# Editing a minibinder against a Rap1a immunity protein domain

The binder covered a largely helical face of its target, a Rap1a immunity protein domain-containing protein from Betaproteobacteria, along with the neighboring loops. All structures and binding outcomes described here were computed, not measured.

Target sequence: MLYGHERLTLRQPHMPRFLRSLLCVSLVCAGAVAQAAPTDPVAIKSGFHTGNSYRALGPTSKRNYLAGFVDGAFIAPLFDAPKTELRWIERCVTGMTDEQLVAVVDKWLAENPVRWHESMNILAFVAFKEGCPK

Starting binder, 91 residues: DEELEALSEEQRERVRRLRRYIRRNPANLAGFLNGFFFAYALVGHPDLSPVFQRAMRRVNRILSSPDSDSAAEELEEVVDEMVIEIRRYRS

Predicted complex (target, then binder):
């Protein structure tokens, strides 16, 4: 039953906390926990690459993906994300070109073929963490 | 709304720079959401994953639309709403 959408449209546009709680209770019963697991993959290929699908991208798509990844990671602490885990990546990639970002990730992937099936969010983070001095 | 007003000038400048970037290169948004999500969910706040999954589904619908002129504004709205949800979750 999808009655929640009526209340969303009638309320203030930015009441996400209360509406989010109601939607979780109303729409998805016991399955809400599973949507953080691998049961509900998003169809955006460039955003949810595995190592395998990332390796198949052309050079421009690789640069776009990693530049976006770095920008997203950098802006998150300005909105209260934990800084401690991300300071090393900022120090490492500051001043790199997007071509260098691709080179770091490509090298790590080439050295770790057993993990190519994993999510690229994790693999990109690990590639930078292992490729960058602390 | 009041949480957006709490943004520092540095935060506003980064958002403005990102919005200009998205207008020219909407293909970068997928990577952006993954980096932003990783900084929150995998490093410190994994229970924000539904916020990012909803955002990614909206992005997929927008990028699948044949109307490209409104896509950049719609993508900026997805980012704005995601930021609001994250800040209200933290408050």

A target helix ran through the site, presenting small Gly68 and Gly72, acidic Asp71, and nonpolar Ile75, Leu78 and Phe79. Target Phe48, Ile122 and Phe125 offered further nonpolar surface. The binder laid its helix 3 across this face, flanked by helices 2 and 4.

Each mutant was made from the template, meaning the best design up to that point, and compared with it. Edited positions always belong to the binder, and their contact partners to the target.

## Mutant 1: Q11Y, Y21N, N34Q, N60F

Predicted affinity was maintained after these edits, and the template stayed. In helix 2, Tyr11 kept glutamine's contact with target Leu78 and also reached Ile75, while Asn21 lost tyrosine's faint touch on Ala67 and Asp71. In helix 3, Gln34 still hydrogen-bonded to target Tyr65 but traded a backbone bond with Gly47 for one with His49. Position 60 stayed clear of the target. The rearranged contacts, including new salt bridges to target Asp71, brought no net gain.

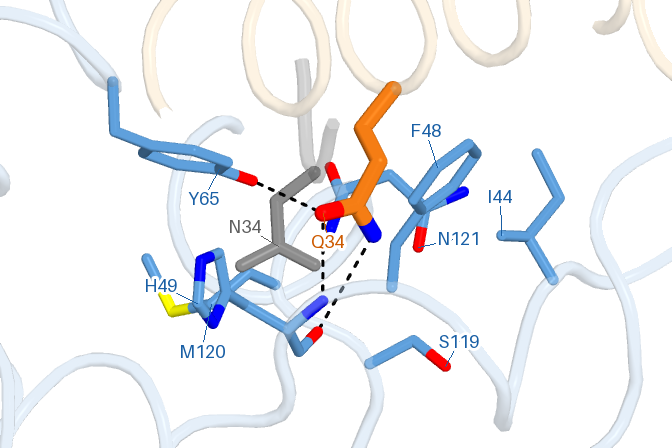
N34Q near target Phe48, His49 and Tyr65, with the old side chain gray, the new one orange and target residues blue. In every panel, a dashed line is a polar contact in that particular model; the text goes by what most predictions agree on, which may be fewer bonds.

## Mutant 2: G35S, A39I

With these helix 3 edits, the modelled interaction was preserved, leaving the template unchanged. Gly35 had only grazed the target, whereas serine hydrogen-bonded to the backbone of target Phe69 and Ala73. Ile39 added Ala73 to alanine's contact with Leu86. The binder docked differently, however, so the larger residues may have needed a new arrangement to fit.

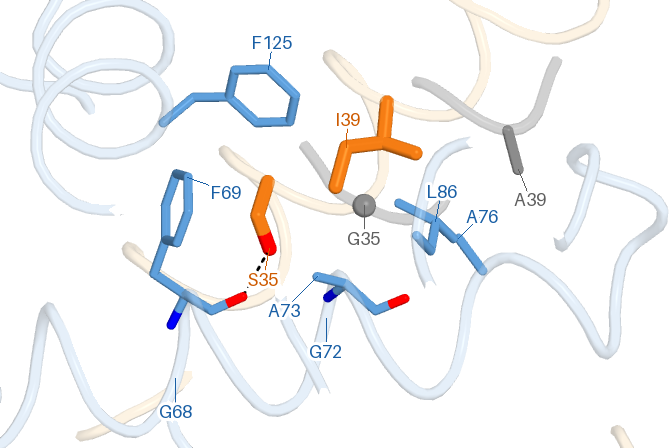
G35S and A39I near target Phe69, Ala73 and Leu86.

## Mutant 3: E10A, N34L, F36E, R90T

According to the model, these edits likely diminished binding, and they were dropped. No reliable complex emerged. Binder Phe36 had rested on target Gly72, Ile75, Ala76 and Phe79, a nonpolar patch ill suited to glutamate's charge. Leucine also could not make Asn34's side-chain hydrogen bonds. Either could explain the loss, whereas Glu10 and Arg90 had made little or no contact.

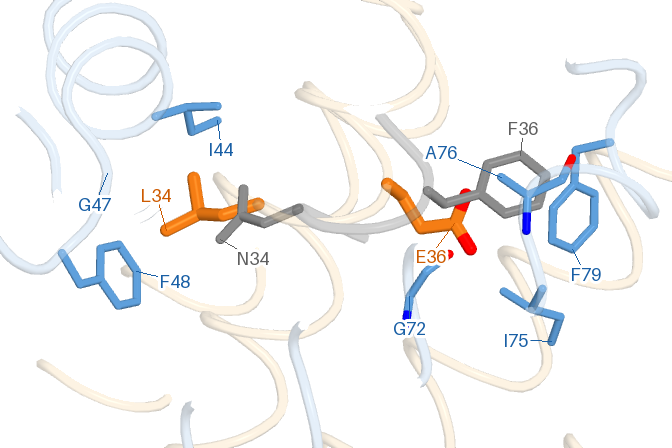
N34L and F36E with target Gly47, Phe48, Ile75 and Phe79.

## Mutant 4: V43M, L48M

Computed affinity increased with this pair, and the mutant became the template. Val43, in helix 3, had made no lasting contact, but the longer, flexible methionine reached target Glu85. Position 48, in helix 4, touched the target in neither form. Met43's reach is the more direct explanation, although the edits were not separated and the binder also moved.

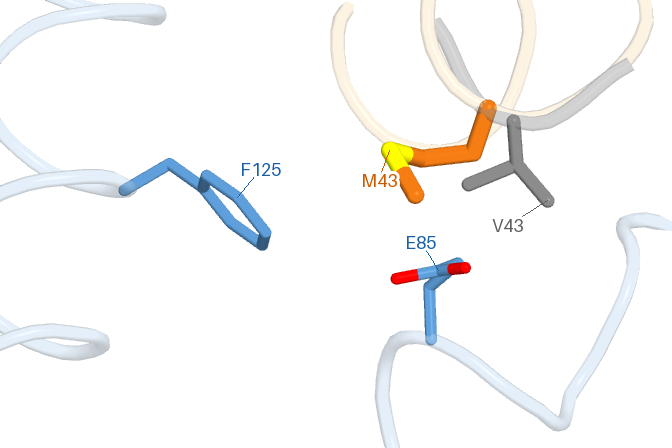
V43M beside target Glu85 and Phe125.

## Mutant 5: R14L, A27K, F36V, G44V

Once these edits were made, the predicted interaction was undermined, so the template stayed. The model could not place the mutant with confidence. Binder Arg14 had lain against target Leu78, Ala27 against Asn64, and Gly44 just beside Pro82. Valine at 36 remained nonpolar but was probably too short to span the patch from target Gly72 to Phe79. Extra bulk at 27 or 44 could also have interfered.

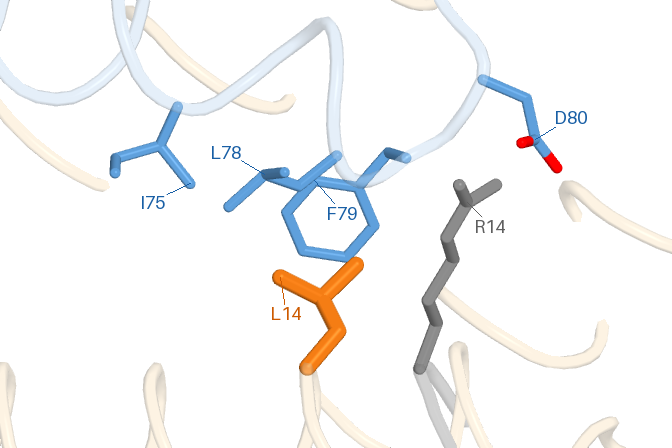
R14L near target Ile75, Leu78 and Phe79.

## Mutant 6: N34G, M56I

The model suggested that these edits likely had no effect on binding, and the template was retained. Asn34 had contacted target Phe48, Tyr65 and Asn121, while glycine only brushed Phe69 and Asn121. In helix 4, Ile56 added target Phe48 to methionine's contact with Gly47, and binder Leu33 also reached that ring. This nonpolar packing may have compensated for the missing side chain.

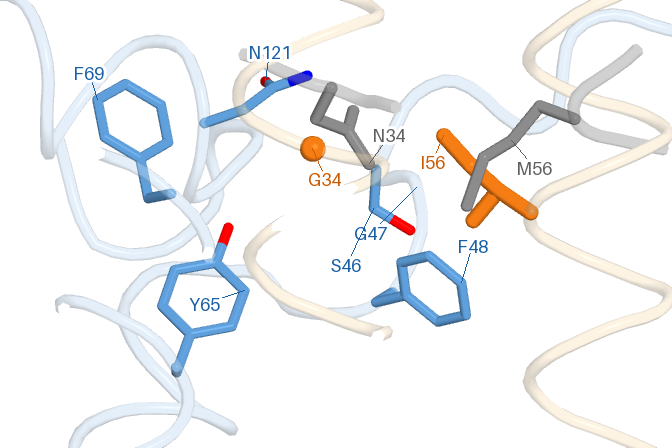
N34G and M56I around target Gly47, Phe48, Tyr65 and Asn121.

## Mutant 7: N34T, F37V, A39V, M56V

Predicted affinity decreased following these edits, which were discarded. There was no trustworthy complex to inspect. Binder Asn34 and Phe37 had both touched target Phe48, Met56 had touched Gly47, and Ala39 had sat against Ala73. The valines at 37 and 56 probably withdrew packing from the Phe48 loop. Helix 3 also received several beta-branched residues, which generally suit helices poorly.

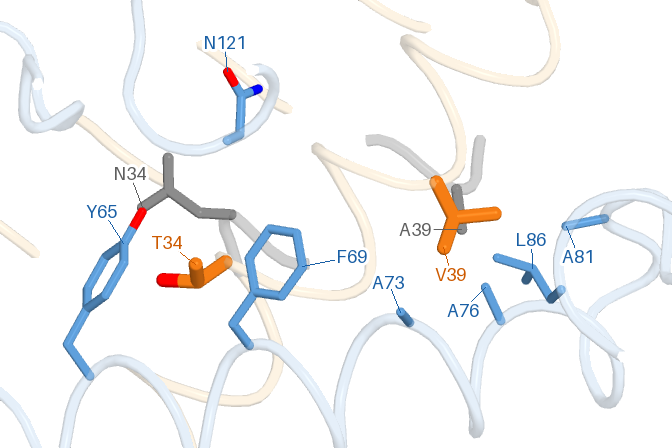
N34T and A39V near target Tyr65, Phe69, Ala73 and Leu86.

## Mutant 8: G31A, F38Y

These helix 3 edits weakened the modelled interaction and were not kept. The binder's placement became uncertain. Gly31 had come close enough to target Phe69 for a hydrogen bond between backbones, perhaps leaving no room for a methyl group. Phe38 had nestled among target Phe69, Asn121, Ile122 and Phe125, where tyrosine's hydroxyl might be crowded or lack a partner. Either small addition could have been responsible.

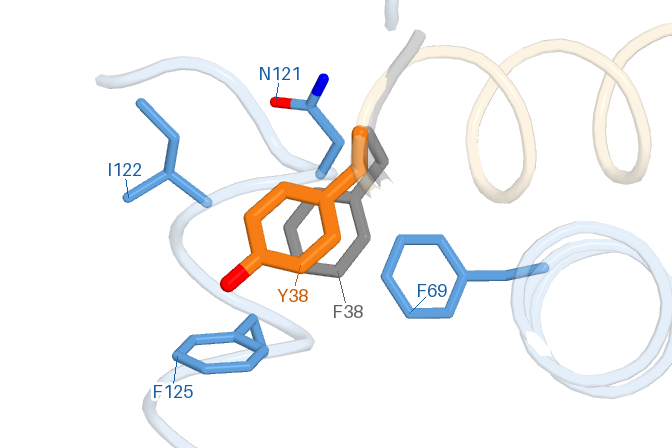
F38Y among target Phe69, Asn121, Ile122 and Phe125.

## Mutant 9: E10Q, R14Q, Y21L, N28R

By the model's account, these edits likely enhanced binding greatly, and the mutant became the template. In helix 2, Gln10 reached target Leu78, where glutamate had made no stable contact, and Gln14 lay against Ile75 instead of arginine's Leu78. Neutral side chains may suit this nonpolar edge better than charges.

Leu21 gave up tyrosine's hydrogen bond to target Asp71, which formed a salt bridge with binder Arg17 as the binder resettled. Arg28 kept asparagine's contact with target Asn64, and binder Asn25 gained a hydrogen bond there. No edit can be credited alone.

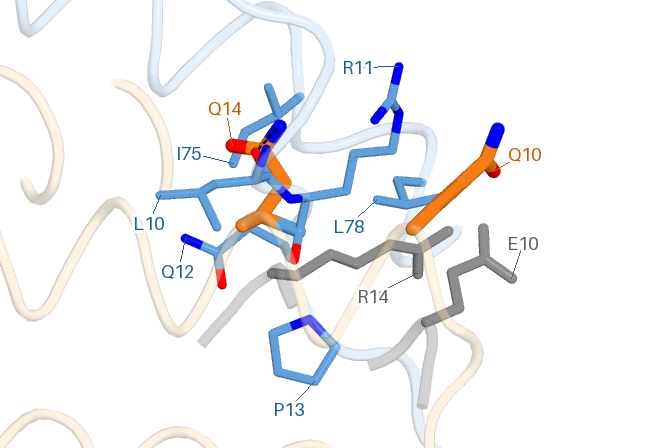
E10Q and R14Q near target Ile75 and Leu78.

## Mutant 10: F32Q, N60Y

Computed affinity rose with these edits, making this mutant the template. Phe32, in helix 3, had covered target Gly68, Asp71, Gly72 and Ile75, with a backbone hydrogen bond to Gly68. Glutamine touched only Gly68 and Asp71. Tyr60 lost asparagine's contacts with target Ile44 and Phe48. Binder Phe38 gained contact with target Phe69, while Arg17's salt bridge disappeared. These contacts do not readily explain the improvement, though a polar amide may be a better neighbor for Asp71.

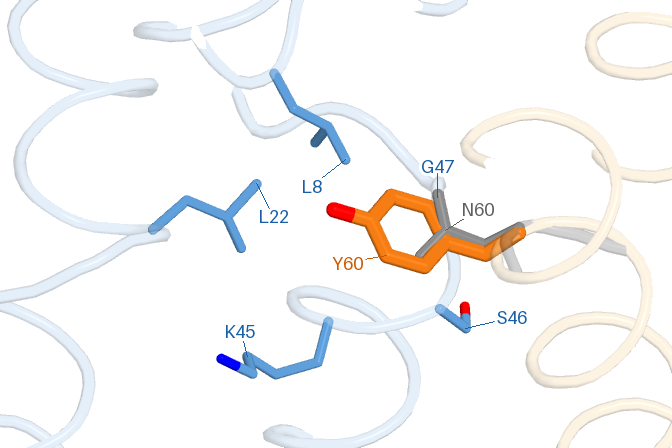
N60Y near target Lys45, Ser46 and Gly47.

## Mutant 11: H45L, Q53R

With this pair in place, the predicted interaction was severely undermined, and the template stayed. His45, in the loop after helix 3, had hydrogen-bonded to the backbone of target Asp80, and leucine lost that contact. Arg53 merely skimmed target Pro41 and Val42, where glutamine had made no contact. Binder Arg90 also lost its salt bridge to Asp80, and Asn34 left target Tyr65. Losing the polar hold on Asp80 is a plausible cause.

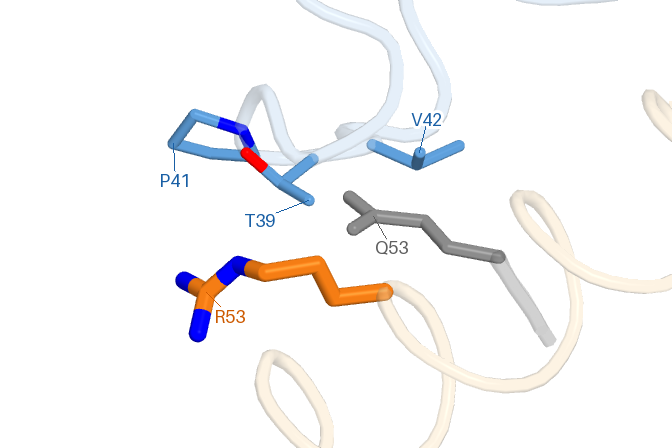
Q53R near target Thr39, Pro41 and Val42.

## Mutant 12: N34A, A41D

The model indicated that these edits likely diminished binding sharply, so they were dropped. Alanine replaced Asn34's packing against target Phe48 and Tyr65 with only glancing contacts. Position 41 made no stable contact before or after, but aspartate could have unsettled helix 3. Since glycine at 34 had been tolerated alongside M56I, a smaller side chain there is not a sufficient explanation.

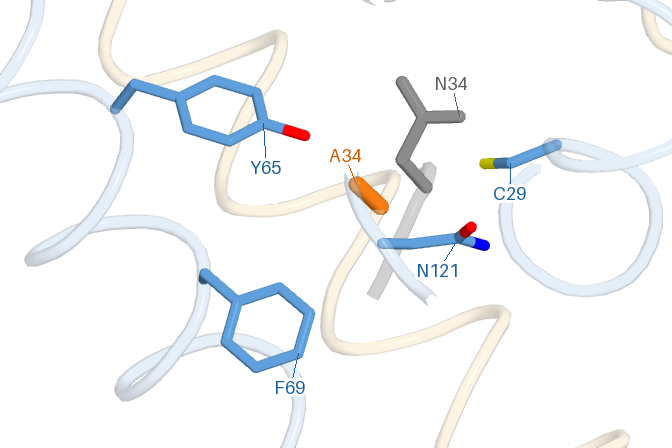
N34A near target Tyr65, Phe69 and Asn121.

## Mutant 13: R28E, H45L, S49A, S64R

Predicted affinity fell steeply after these edits, and the template was retained. By now binder Arg28 had a salt bridge with target Asp71, and glutamate put a negative charge beside that acid, probably turning attraction into repulsion. Leu45 again lost the hydrogen bond to target Asp80, so the charge reversal cannot take all the blame. Binder positions 49 and 64, in helix 4, stayed off the target.

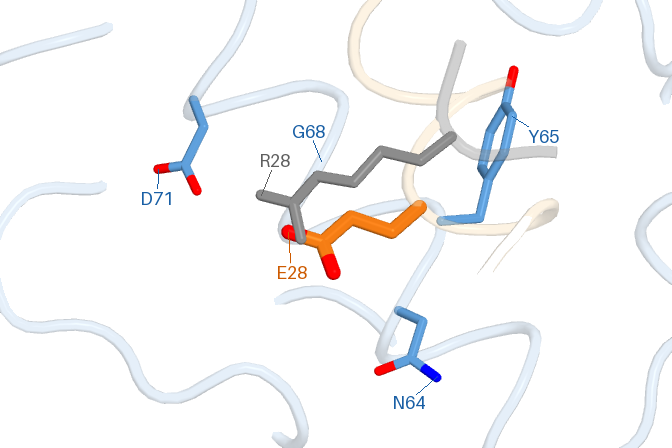
R28E near target Asn64 and Asp71.

## Mutant 14: Q14E, F38W, L63I, R90F

Once these edits were made, the modelled interaction was greatly weakened, and the template stayed. Trp38 kept target Phe69 and Phe125 but lost Asn121 and Ile122, suggesting that the larger ring fitted less well. In helix 5, Phe90 still touched target Asp80 but could not form arginine's salt bridge. Glu14 added Leu78 to glutamine's Ile75 contact, bringing charge to a nonpolar surface. Ile63's new contact with target Phe48 did not rescue the combination.

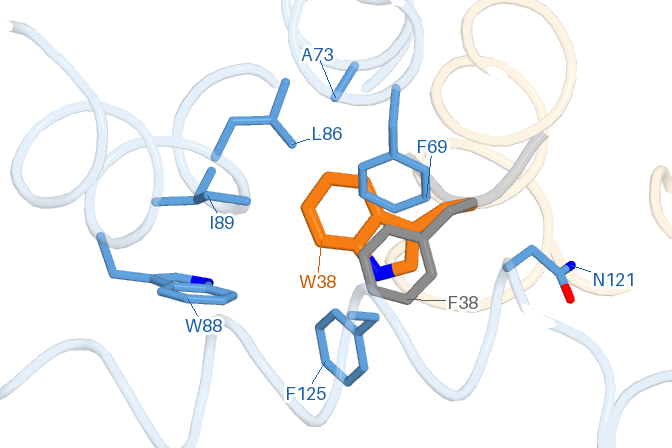
F38W among target Phe69, Asn121 and Phe125.

## Mutant 15: Q32F, R90V

From the model's results, these edits likely reduced binding substantially, and neither was kept. Phe32 recovered its contacts with target Gly72 and Ile75 and its backbone bond to Gly68, and binder Arg17 rejoined Asp71. Val90 lost the salt bridge and scarcely reached target Asp80. The outcome fits a preference for glutamine at 32, arginine at 90, or both.

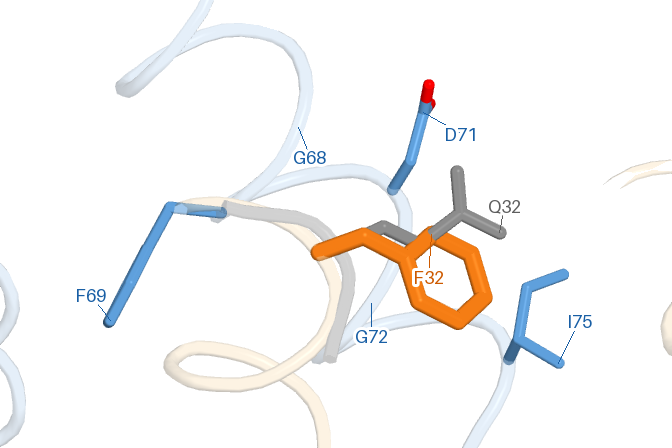
Q32F against target Gly68, Asp71, Gly72 and Ile75.

## Mutant 16: N34I, G44M

Computed affinity decreased greatly with these edits, leaving the template in place. Ile34 kept target Phe48 and reached Gly47, Phe69 and Asn121, but lost Tyr65. Met44 made no lasting contact where glycine had grazed target Pro82. Binder His45 and Arg90 both lost their polar bonds to target Asp80, perhaps because replacing the helix-ending glycine disturbed the following turn.

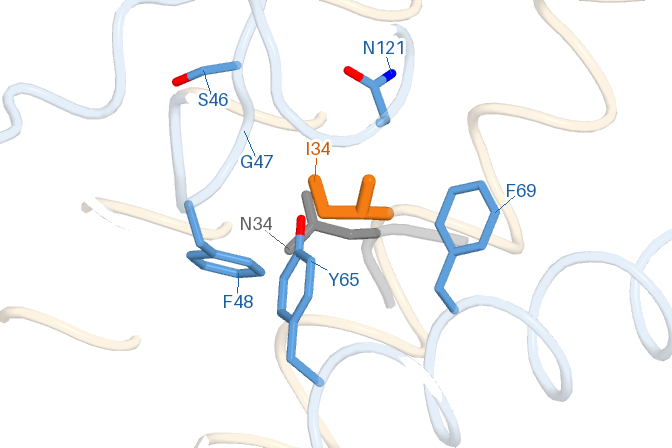
N34I among target Gly47, Phe48, Tyr65 and Phe69.

## The best design

Mutant 10 was best overall, with a confidently modelled interface and far stronger predicted binding than the start. It carried E10Q, R14Q, Y21L, N28R, F32Q, V43M, L48M and N60Y.

Final sequence: DEELEALSEQQREQVRRLRRLIRRNPARLAGQLNGFFFAYALMGHPDMSPVFQRAMRRVYRILSSPDSDSAAEELEEVVDEMVIEIRRYRS

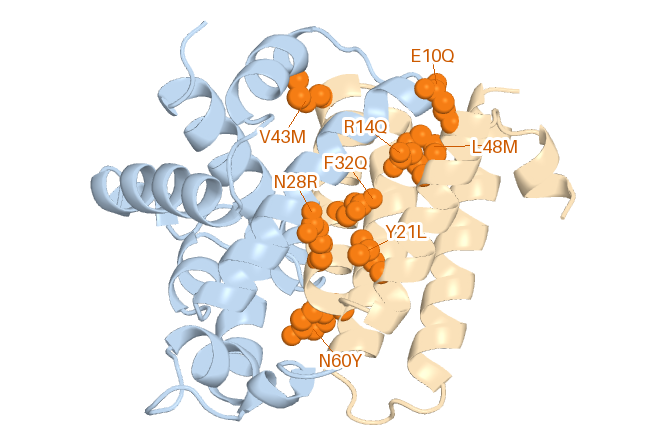
The final complex, with the target pale blue, the binder pale orange and side chains that differ from the start as orange spheres.

## What this target wants

Because edits came in groups, these preferences are inferences. The predictions favor a closely fitted binder helix 3: Phe36 on target Ile75 and Phe79, Phe37 on Phe48, Phe38 among Phe69, Ile122 and Phe125, and Tyr40 on Phe79. They favor glycine at binder positions 31 and 44, and methionine's reach at 43. Asparagine suited position 34, although glutamine and glycine were tolerated in combination.

Around that core, they favor neutral glutamines at binder positions 10 and 14 against target Leu78 and Ile75. The target's acids call for complementary partners: binder Arg28 and Gln32 at Asp71, and His45 and Arg90 at Asp80.

They disfavor charging or shrinking binder position 36, enlarging 31 or 38, placing an acid beside target Asp71, and giving up the polar bonds to Asp80, even when other contacts appear in exchange.